# Refining a helical minibinder against a PemK/MazF family toxin

The starting design was an 81-residue minibinder whose two helices lay against a type II toxin-antitoxin system PemK/MazF family toxin from the Terrabacteria group. All structures and changes in binding described here came from a computer model, and none was measured.

Target sequence: MRGDIHRLRAPQGRRGHEQAGERFAVILQSDDLMLSTVLVAPTSRSALPRSFRPTISIGGERTQVLVEQTSAVAPERLGSLVGHVSREELDGIDGALRLALQLD

Starting design: SERERLRRQEEFLLRMIRQLEYLREHIMAEAAREAERMRAAGYSEEEIREAEEDYGEDLMNVGASIRQLAADVEAVRRRLS

Folding the sequences together gives this model.
């Protein structure tokens, strides 16, 4: 669902030797899209602040949404659901992508 | 049907590409404004170049995203043809 926050797995999938990561991603697509891929924006706590990188809270920690790294990923790359962005946070993401202009 | 789903996916990907192209223009404009602000504030040319390089990385990232999505559009179009 759009605005859901998932853990993002490594590109090789769920091999038993994959390194644990703290990568998260925000779902950007609407529910009516095909299930073959999911459009996401990854997050980072260490990325430089930018006007086009909205801030969200994950587990009480501020992190940035890297809208410039938006990509389509296989659903298998989505790990556990860890949260949902607030209405205000989703508006910030839409503003960075100018998606709010399409909600009129 | 699968055809209708593919057409909706193509439309969404094309819309996302357009939005990322707009973001790219916005990043370029912001980089120019930041460089001008830094000059007015007396920052050194080296400091300004470093800031410009950081924006250059952002621009490379958005370009890579656009290229990935364009390839996804091509794949969808092949399924449709």
């Amino acid at each position: 669902m759009r605005g859901d926050i998932h853990r993002l797995r490594a590109p090789q999938g769920r091999r038993g030797h994959e390194q644990a990561g703290e990568r998260f991603a925000v779902i950007l697509q609407s529910d009516d899209l095909m299930l073959s891929t999911v459009l996401v924006a990854p997050t980072s706590r260490s990325a430089l602040p930018r006007s086009f990188r909205p801030t969200i809270s994950i587990g009480g920690e501020r992190t940035q949404v890297l809208v410039e790294q938006t990509s389509a990923v296989a659903p298998e790359r989505l790990g556990s659901l860890v949260g949902h962005v607030s209405r205000e946070e989703l508006d910030g993401i839409d503003g960075a992508l100018r998606l709010a202009l399409q909600l009129d | 049907s699968e055809r209708e789903r593919l057409r909706r996916q193509e439309e969404f990907l094309l819309r996302m590409i357009r939005q990322l192209e707009y973001l790219r223009e916005h990043i370029m404009a912001e980089a120019a404004r930041e460089a001008e602000r830094m000059r007015a504030a007396g920052y050194s040319e080296e400091e300004i170049r470093e800031a410009e390089e950081d924006y250059g990385e952002d621009l490379m990232n958005v370009g890579a995203s656009i290229r990935q999505l364009a390839a996804d559009v091509e794949a969808v179009r092949r399924r449709l043809s």

Along the binder's first helix, Phe12 and Met16 rested on target Leu39, while Leu23 and Ile27 met target Phe52. On its second helix, Asp58 formed salt bridges with target Arg50 and Arg53, and Ser65 hydrogen-bonded to the target backbone at Glu68 and Thr70. Each replacement below was made in the binder and judged against the baseline, the best design up to that point.

## Design 1: Val62→Ala

Val62 packed against target Glu68 and shared a backbone hydrogen bond with it. With Val62→Ala, predicted binding improved, and this design became the baseline.

Alanine kept the backbone bond but gave up the packing. Further away, binder Arg5 and Leu6 reached target Leu35, and binder Gln9 bonded to target Gln29. A smaller side chain may have let the helices settle more comfortably.

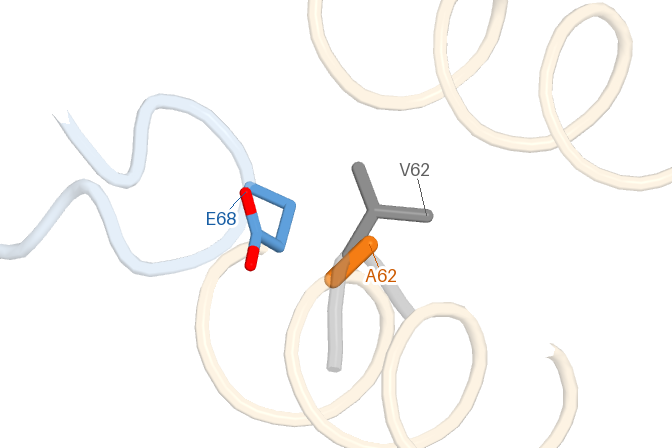
Val62→Ala beside target Glu68, with the old side chain in gray, the new one in orange and the target's residues in blue. Here and below, any dashes link polar atoms that lie close in one sampled model; the text goes by what most predictions agree on, which may be fewer bonds.

## Design 2: Tyr22→Arg

Tyr22 had no consistent contact with the target. The model reported impaired binding for Tyr22→Arg, so tyrosine stayed.

Arginine found no steady partner either. Binder Gln19 and Gln68 gained hydrogen bonds to the target backbone, while binder Arg8 left target Leu33 and Gln9 lost its bond to target Gln29. These scattered shifts offered no clear explanation.

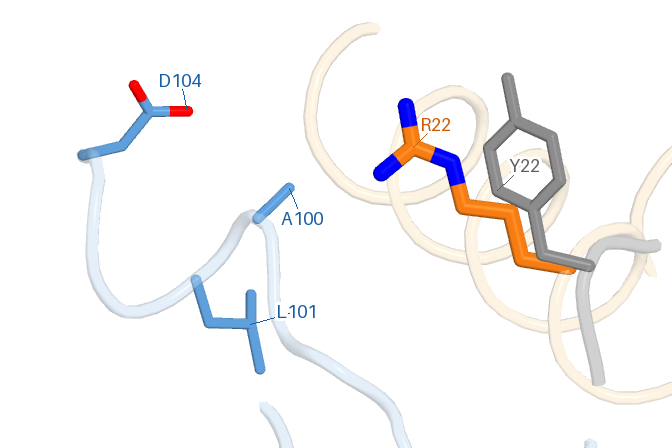
Tyr22→Arg with target Ala100, Leu101 and Asp104.

## Design 3: Met16→Leu, Gln19→Leu and Tyr22→Asn

Met16 lay against target Leu39, Thr70 and Leu97, Gln19 touched Leu97, and Tyr22 had no regular partner. With these replacements in place, computed binding fell, and they were discarded.

The model could not place this binder reliably. Branched leucine may have fitted less well than flexible methionine, but no replacement could be blamed individually.

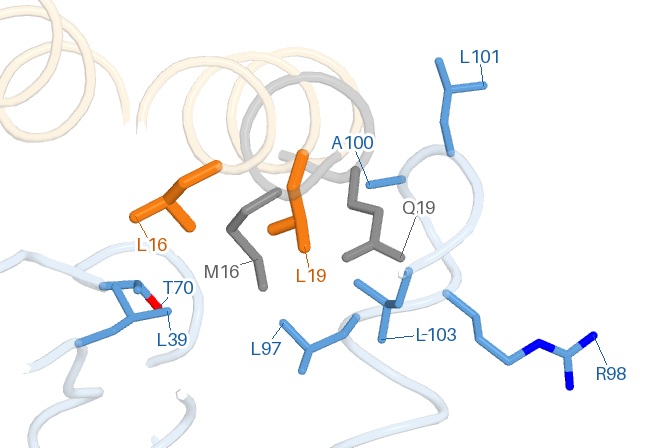
Met16→Leu and Gln19→Leu near target Leu39, Thr70, Leu97 and Arg98.

## Design 4: Asn61→Thr, Ser65→Asn and Leu69→Val

Asn61 and Ser65 touched target Gln69, Ser65 also bonded to the backbone on either side of it, and Leu69 rested on target Ser71. With all three replaced, predicted binding weakened sharply, and the baseline stood.

No dependable pose emerged. The loss of serine's hydroxyl was one possible cause; another was that threonine and valine, both β-branched, suit helices poorly.

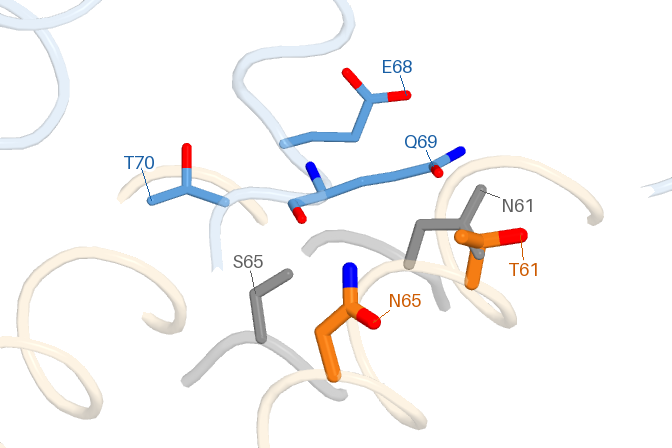
Ser65→Asn and Asn61→Thr beside target Glu68, Gln69 and Thr70.

## Design 5: Tyr55→Gln, Asp58→Glu and Arg79→Tyr

Tyr55 packed on target Arg50, and Arg79 only grazed target Ser36. Asp58 paired with target Arg50 and Arg53 and touched Phe52, close to the like-charged Glu68. The model gave greatly impaired binding for this set, which was dropped.

The binder's position became uncertain. Glutamate preserved the charge at position 58, so its extra length may have mattered, though either accompanying replacement could have been responsible.

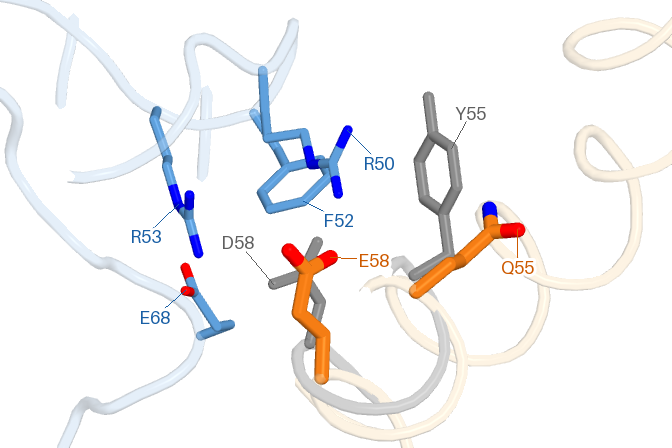
Asp58→Glu and Tyr55→Gln laid onto the baseline pose, with target Arg50, Phe52, Arg53 and Glu68.

## Design 6: Asp58→Asn

Here the aspartate bridging target Arg50 and Arg53 was replaced alone. With Asp58→Asn in place, modelled binding fell steeply, and aspartate was retained.

Again the model settled on no trustworthy pose. Asparagine is nearly the same size as aspartate but neutral, which suggested that the arginines needed a negative partner, despite the nearby target Glu68.

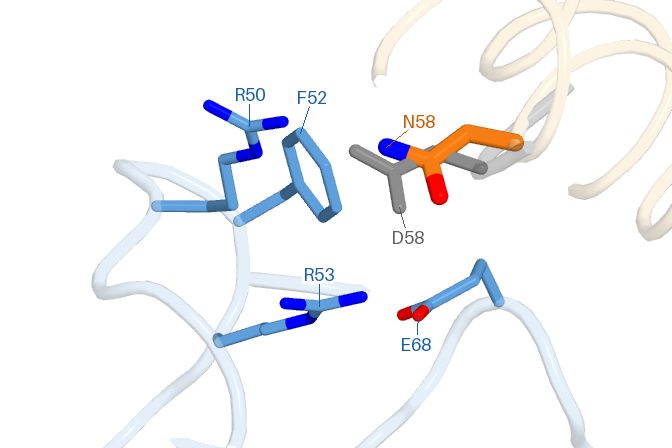
Asp58→Asn laid onto the baseline pose, with target Arg50, Phe52, Arg53 and Glu68.

## Design 7: Gln9→Lys

Gln9 hydrogen-bonded to target Gln29 and packed on Leu35. With Gln9→Lys, predicted binding held about steady, and the baseline was unchanged.

Lysine kept both contacts, added packing on target Leu33, and bonded to the Thr37 side chain and the backbone of Leu33 and Thr37. Binder Gln68 also reached target Ser71 and Ala72. The extra contacts brought no clear benefit, perhaps because glutamine already secured this loop.

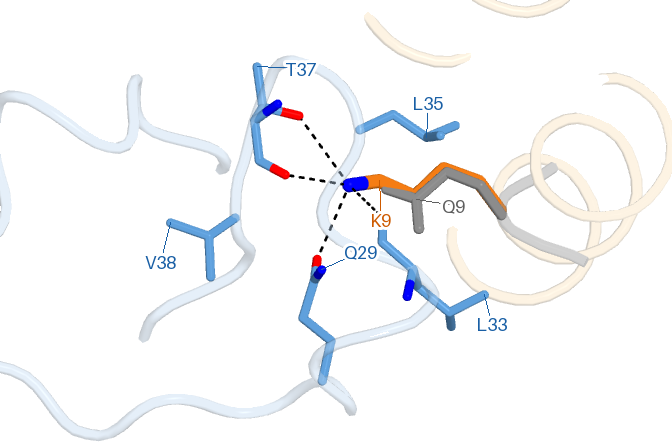
Gln9→Lys among target Gln29, Leu33, Leu35 and Thr37.

## Design 8: Arg5→Met

Arg5 bonded to the target backbone at Asp32 and Met34 and lay against Leu35. The computed result for Arg5→Met was impaired binding, so it was not kept.

Methionine made no lasting contact. Binder Gln9 also lost its bond to target Gln29, and binder Ser65 its packing on target Gln69. Lacking side-chain hydrogen-bond donors, methionine probably could not hold the loop as arginine had.

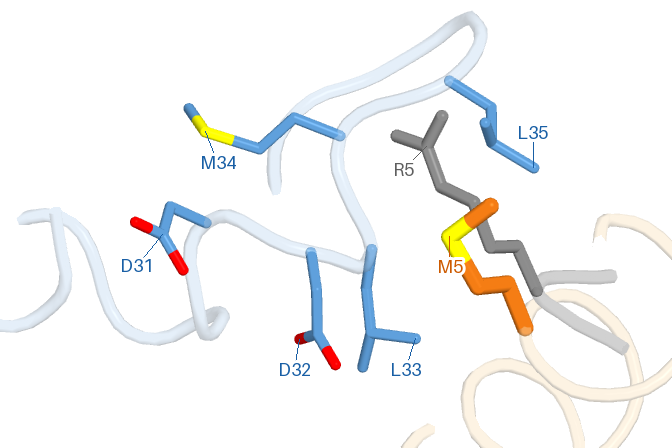
Arg5→Met beside the target segment from Asp31 to Leu35.

## Design 9: Glu30→Phe

Glu30 hydrogen-bonded to target Ser51. With Glu30→Phe in place, predicted binding fell, and glutamate stayed.

The model was unsure where this binder sat. A bulky ring unable to make that bond was plausibly a poor match for the small, polar serine.

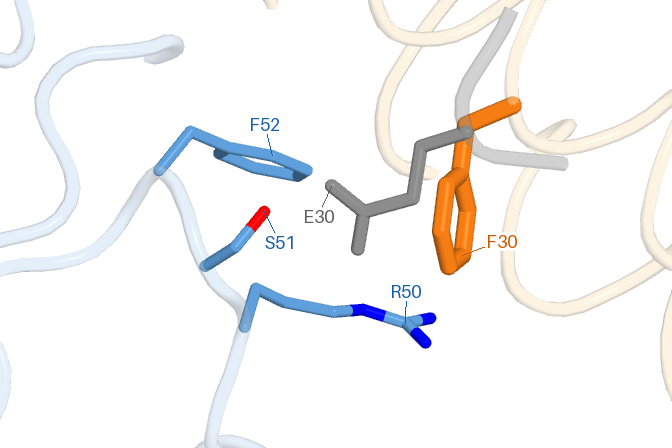
Glu30→Phe near target Arg50, Ser51 and Phe52.

## Design 10: Arg5→Lys, Tyr22→Phe and Leu69→Ala

Arg5 held the backbone of target Asp32 and Met34, Tyr22 lacked a steady contact, and Leu69 touched target Ser71. With these replacements, modelled binding weakened, and none was carried forward.

No reliable arrangement was found. Lysine may have imitated arginine's broad hydrogen-bonding group poorly, but its effect could not be separated from the others.

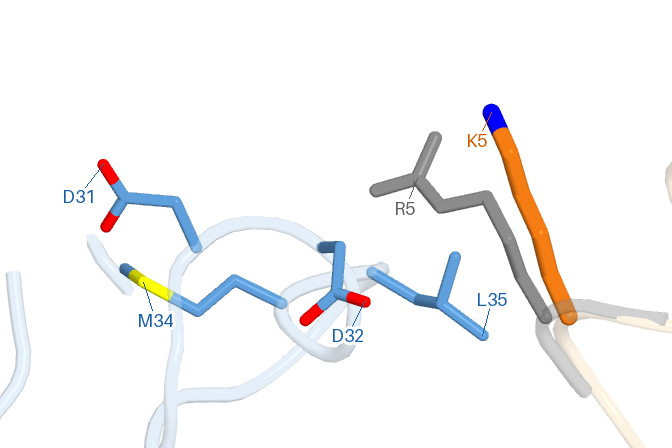
Arg5→Lys laid onto the baseline pose, with target Asp31, Asp32, Met34 and Leu35.

## Design 11: Gln19→Gly, Asp54→Ser and Asn61→Asp

Gln19, Asp54 and Asn61 packed on target Leu97, Leu48 and Gln69, respectively. The model predicted greatly improved binding for this combination, and all three replacements entered the baseline.

Gly19 only brushed target Leu97 and Gln102, while binder Leu20 now packed on Leu97. Ser54 bonded to target Arg50, as did binder Tyr55, which also reached target Phe52. Asp61 bonded to target Gln69, although it sat against the like-charged Glu68. Binder Gln9 lost its bond to target Gln29, and Ser65 its packing on target Gln69.

Less bulk at position 19 may have allowed a closer approach, and the new bonds may have steadied Arg50, but the credit belonged to the combination.

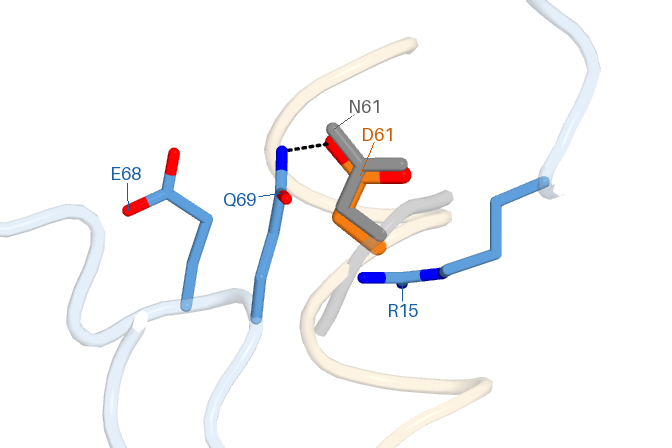
Asn61→Asp with target Arg15, Glu68 and Gln69.

## Design 12: Tyr22→Arg

In the new baseline, Tyr22 packed on target Arg98 and hydrogen-bonded to it. With Tyr22→Arg in place, computed binding fell, and tyrosine remained.

Arginine kept the packing but not the bond, although binder His26 gained a bond to Arg98. Binder Ala62 lost the packing it had by now acquired on target Glu68. Charge repulsion might have contributed, but arginine had also fared worse in design 2, without touching Arg98.

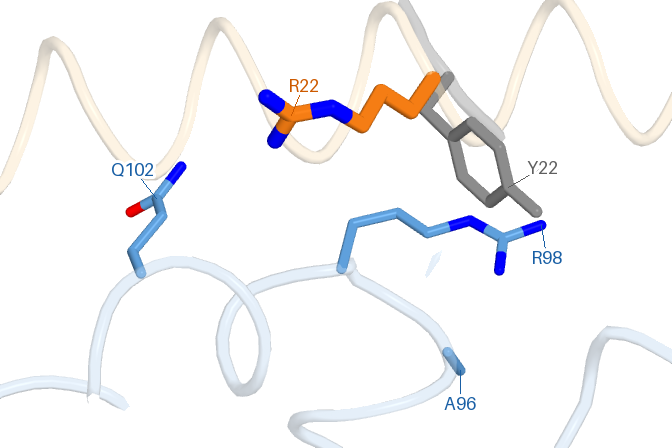
Tyr22→Arg near target Ala96, Arg98 and Gln102.

## Design 13: Gln9→Thr, Leu20→Phe and Glu30→Thr

Gln9 now only skimmed target Gln29, Leu33 and Met34. Leu20 packed on target Leu97, and Glu30 bonded to target Ser51. With these three replaced, predicted binding weakened greatly, and the set was dropped.

Thr9 packed along target Leu33 to Leu35 and bonded to the Met34 backbone, and Phe20 touched target Thr70 and Leu97. Thr30 scarcely reached Ser51, and binder Met16 lost contact with Leu97. Crowding by phenylalanine or the missing Ser51 bond may have outweighed the added contacts.

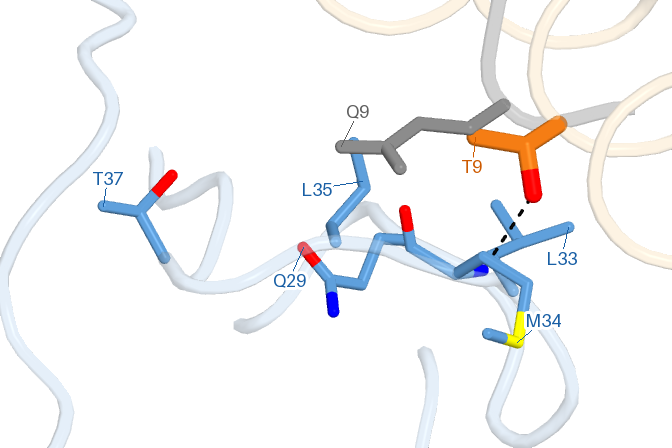
Gln9→Thr among target Gln29, Leu33, Met34, Leu35 and Thr37.

## Design 14: Ile27→Trp

Ile27 rested on target Phe52. The model indicated severely impaired binding for Ile27→Trp, so isoleucine stayed.

The binder adopted a different pose, in which tryptophan had no stable target contact. The large ring was probably too bulky for the space beside Phe52.

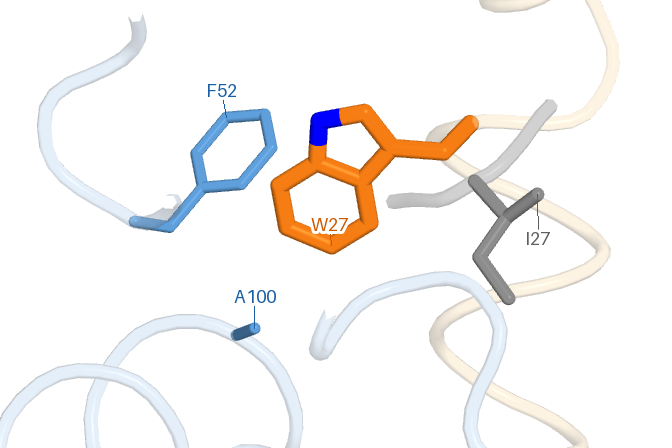
Ile27→Trp with the old binder laid onto the new pose, showing target Phe52 and Ala100.

## Design 15: Asp61→Lys

Asp61 packed on target Glu68 and Gln69 and bonded to the latter. With Asp61→Lys in place, predicted binding stayed roughly level, and the baseline kept aspartate.

Lysine retained only the packing on Gln69 and formed no salt bridge with Glu68. Relief from repulsion may have offset the lost contacts, or this position may simply have mattered little.

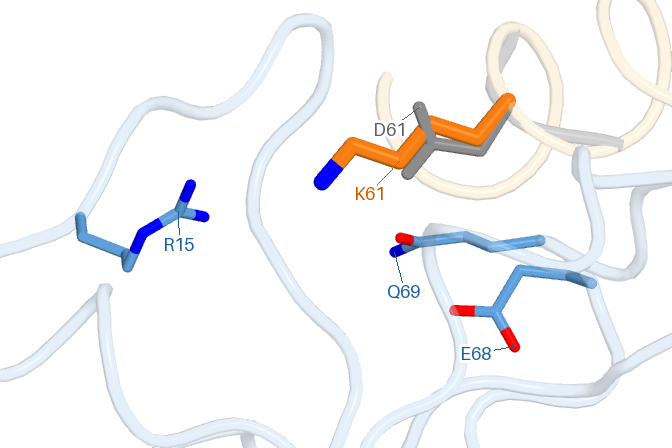
Asp61→Lys with target Arg15, Glu68 and Gln69.

## Design 16: Tyr22→Glu

Tyr22 still lay against target Arg98 and bonded to it. With Tyr22→Glu, modelled binding weakened, and the replacement was set aside.

Glutamate touched Arg98 but made neither a hydrogen bond nor a salt bridge. Since both charges had fared worse here, tyrosine's shape and hydroxyl seemed more useful than charge, although its advantage in design 2 remained unexplained.

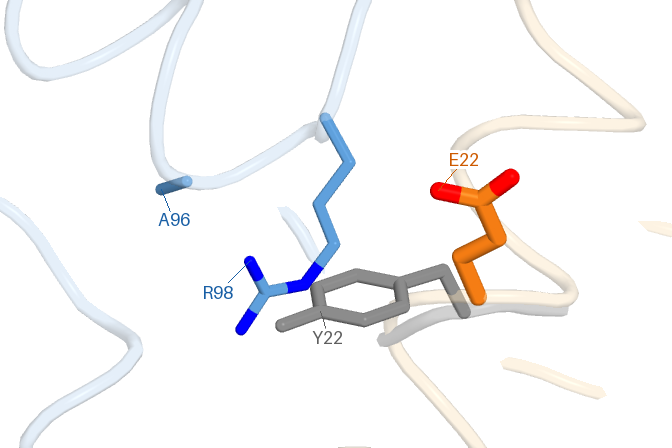
Tyr22→Glu beside target Ala96 and Arg98.

## Design 17: Gln9→Lys

Gln9 remained in only glancing contact with target Gln29, Leu33 and Met34. The model predicted improved binding for Gln9→Lys, and lysine joined the baseline.

Lysine bonded to target Gln29 and Thr37 and to the backbone of Leu33 and Thr37, while packing on Leu33 and Leu35. Binder Leu13 also reached target Leu39. The same replacement had made little difference in design 7, when glutamine still held Gln29. Here it probably restored an attachment that had loosened.

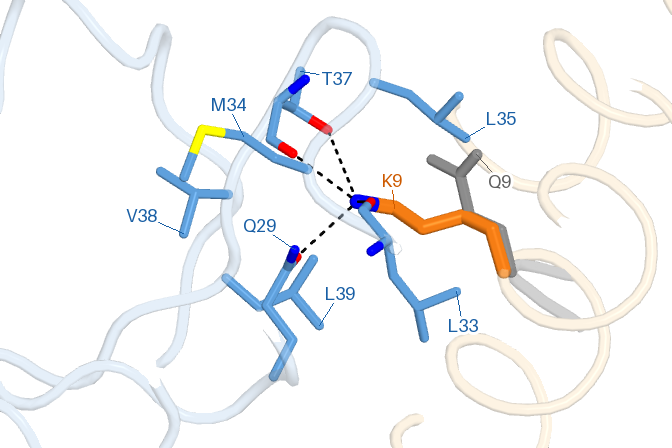
Gln9→Lys among target Gln29, Leu33, Leu35, Thr37 and Leu39.

## Design 18: Ser65→Gln

Ser65 hydrogen-bonded to the backbone of target Glu68 and Thr70. With Ser65→Gln in place, computed binding fell sharply, and serine was kept.

The model could not position the binder with confidence. Glutamine can form hydrogen bonds, but it was probably too long for this close approach, a reading consistent with design 4, which carried asparagine here.

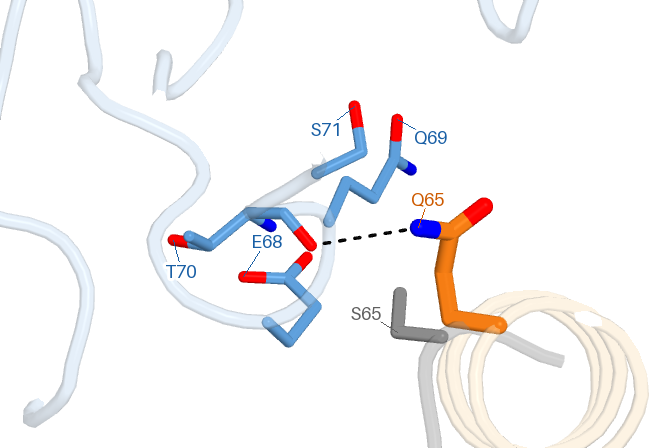
Ser65→Gln beside target Glu68, Gln69, Thr70 and Ser71.

## The final design

Design 17 was the best overall, carrying Gln9→Lys, Gln19→Gly, Asp54→Ser, Asn61→Asp and Val62→Ala. Its interface was modelled with confidence, and its predicted binding was far better than that of the starting design.

Final sequence: SERERLRRKEEFLLRMIRGLEYLREHIMAEAAREAERMRAAGYSEEEIREAEESYGEDLMDAGASIRQLAADVEAVRRRLS

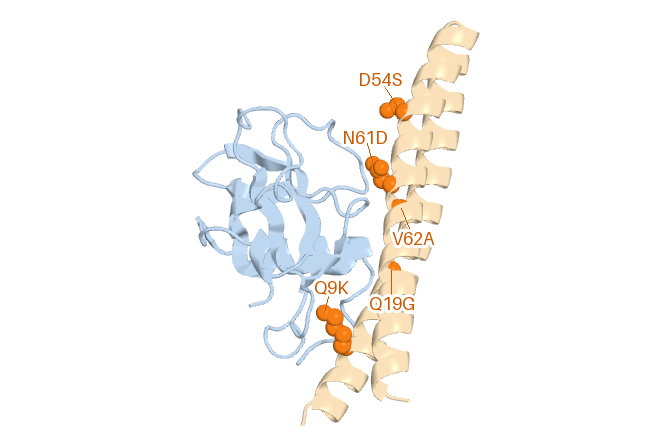
The final complex, with the target in pale blue, the binder in pale orange and the side chains that differ from the start as orange spheres.

## What the target wanted from a binder

On the binder's second helix, the predictions favored a negative charge at position 58, facing target Arg50 and Arg53, and small residues against the target's Glu68 to Thr70 loop: alanine at 62 and hydrogen-bonding serine at 65. Position 61 tolerated either charge. Ser54, which joined Tyr55 in bonding to target Arg50, and Gly19 on the first helix were supported only as part of a combination.

Along the first helix, they favored long hydrogen-bond donors, Arg5 and Lys9, near the target's Gln29 to Thr37 loop. Binder Phe12, Leu13, Met16, Leu20, Leu23 and Ile27 covered the hydrophobic surface formed by target Leu39, Leu97 and Phe52, although only Ile27 was tested alone. Tyrosine was preferred at 22, beside target Arg98, and glutamate at 30, although its bond to target Ser51 was not evident in the final model.

The replacements to avoid, by these predictions, were those that neutralized position 58, added bulk at 27 or 65, put a charge at 22, or made 5 or 30 hydrophobic.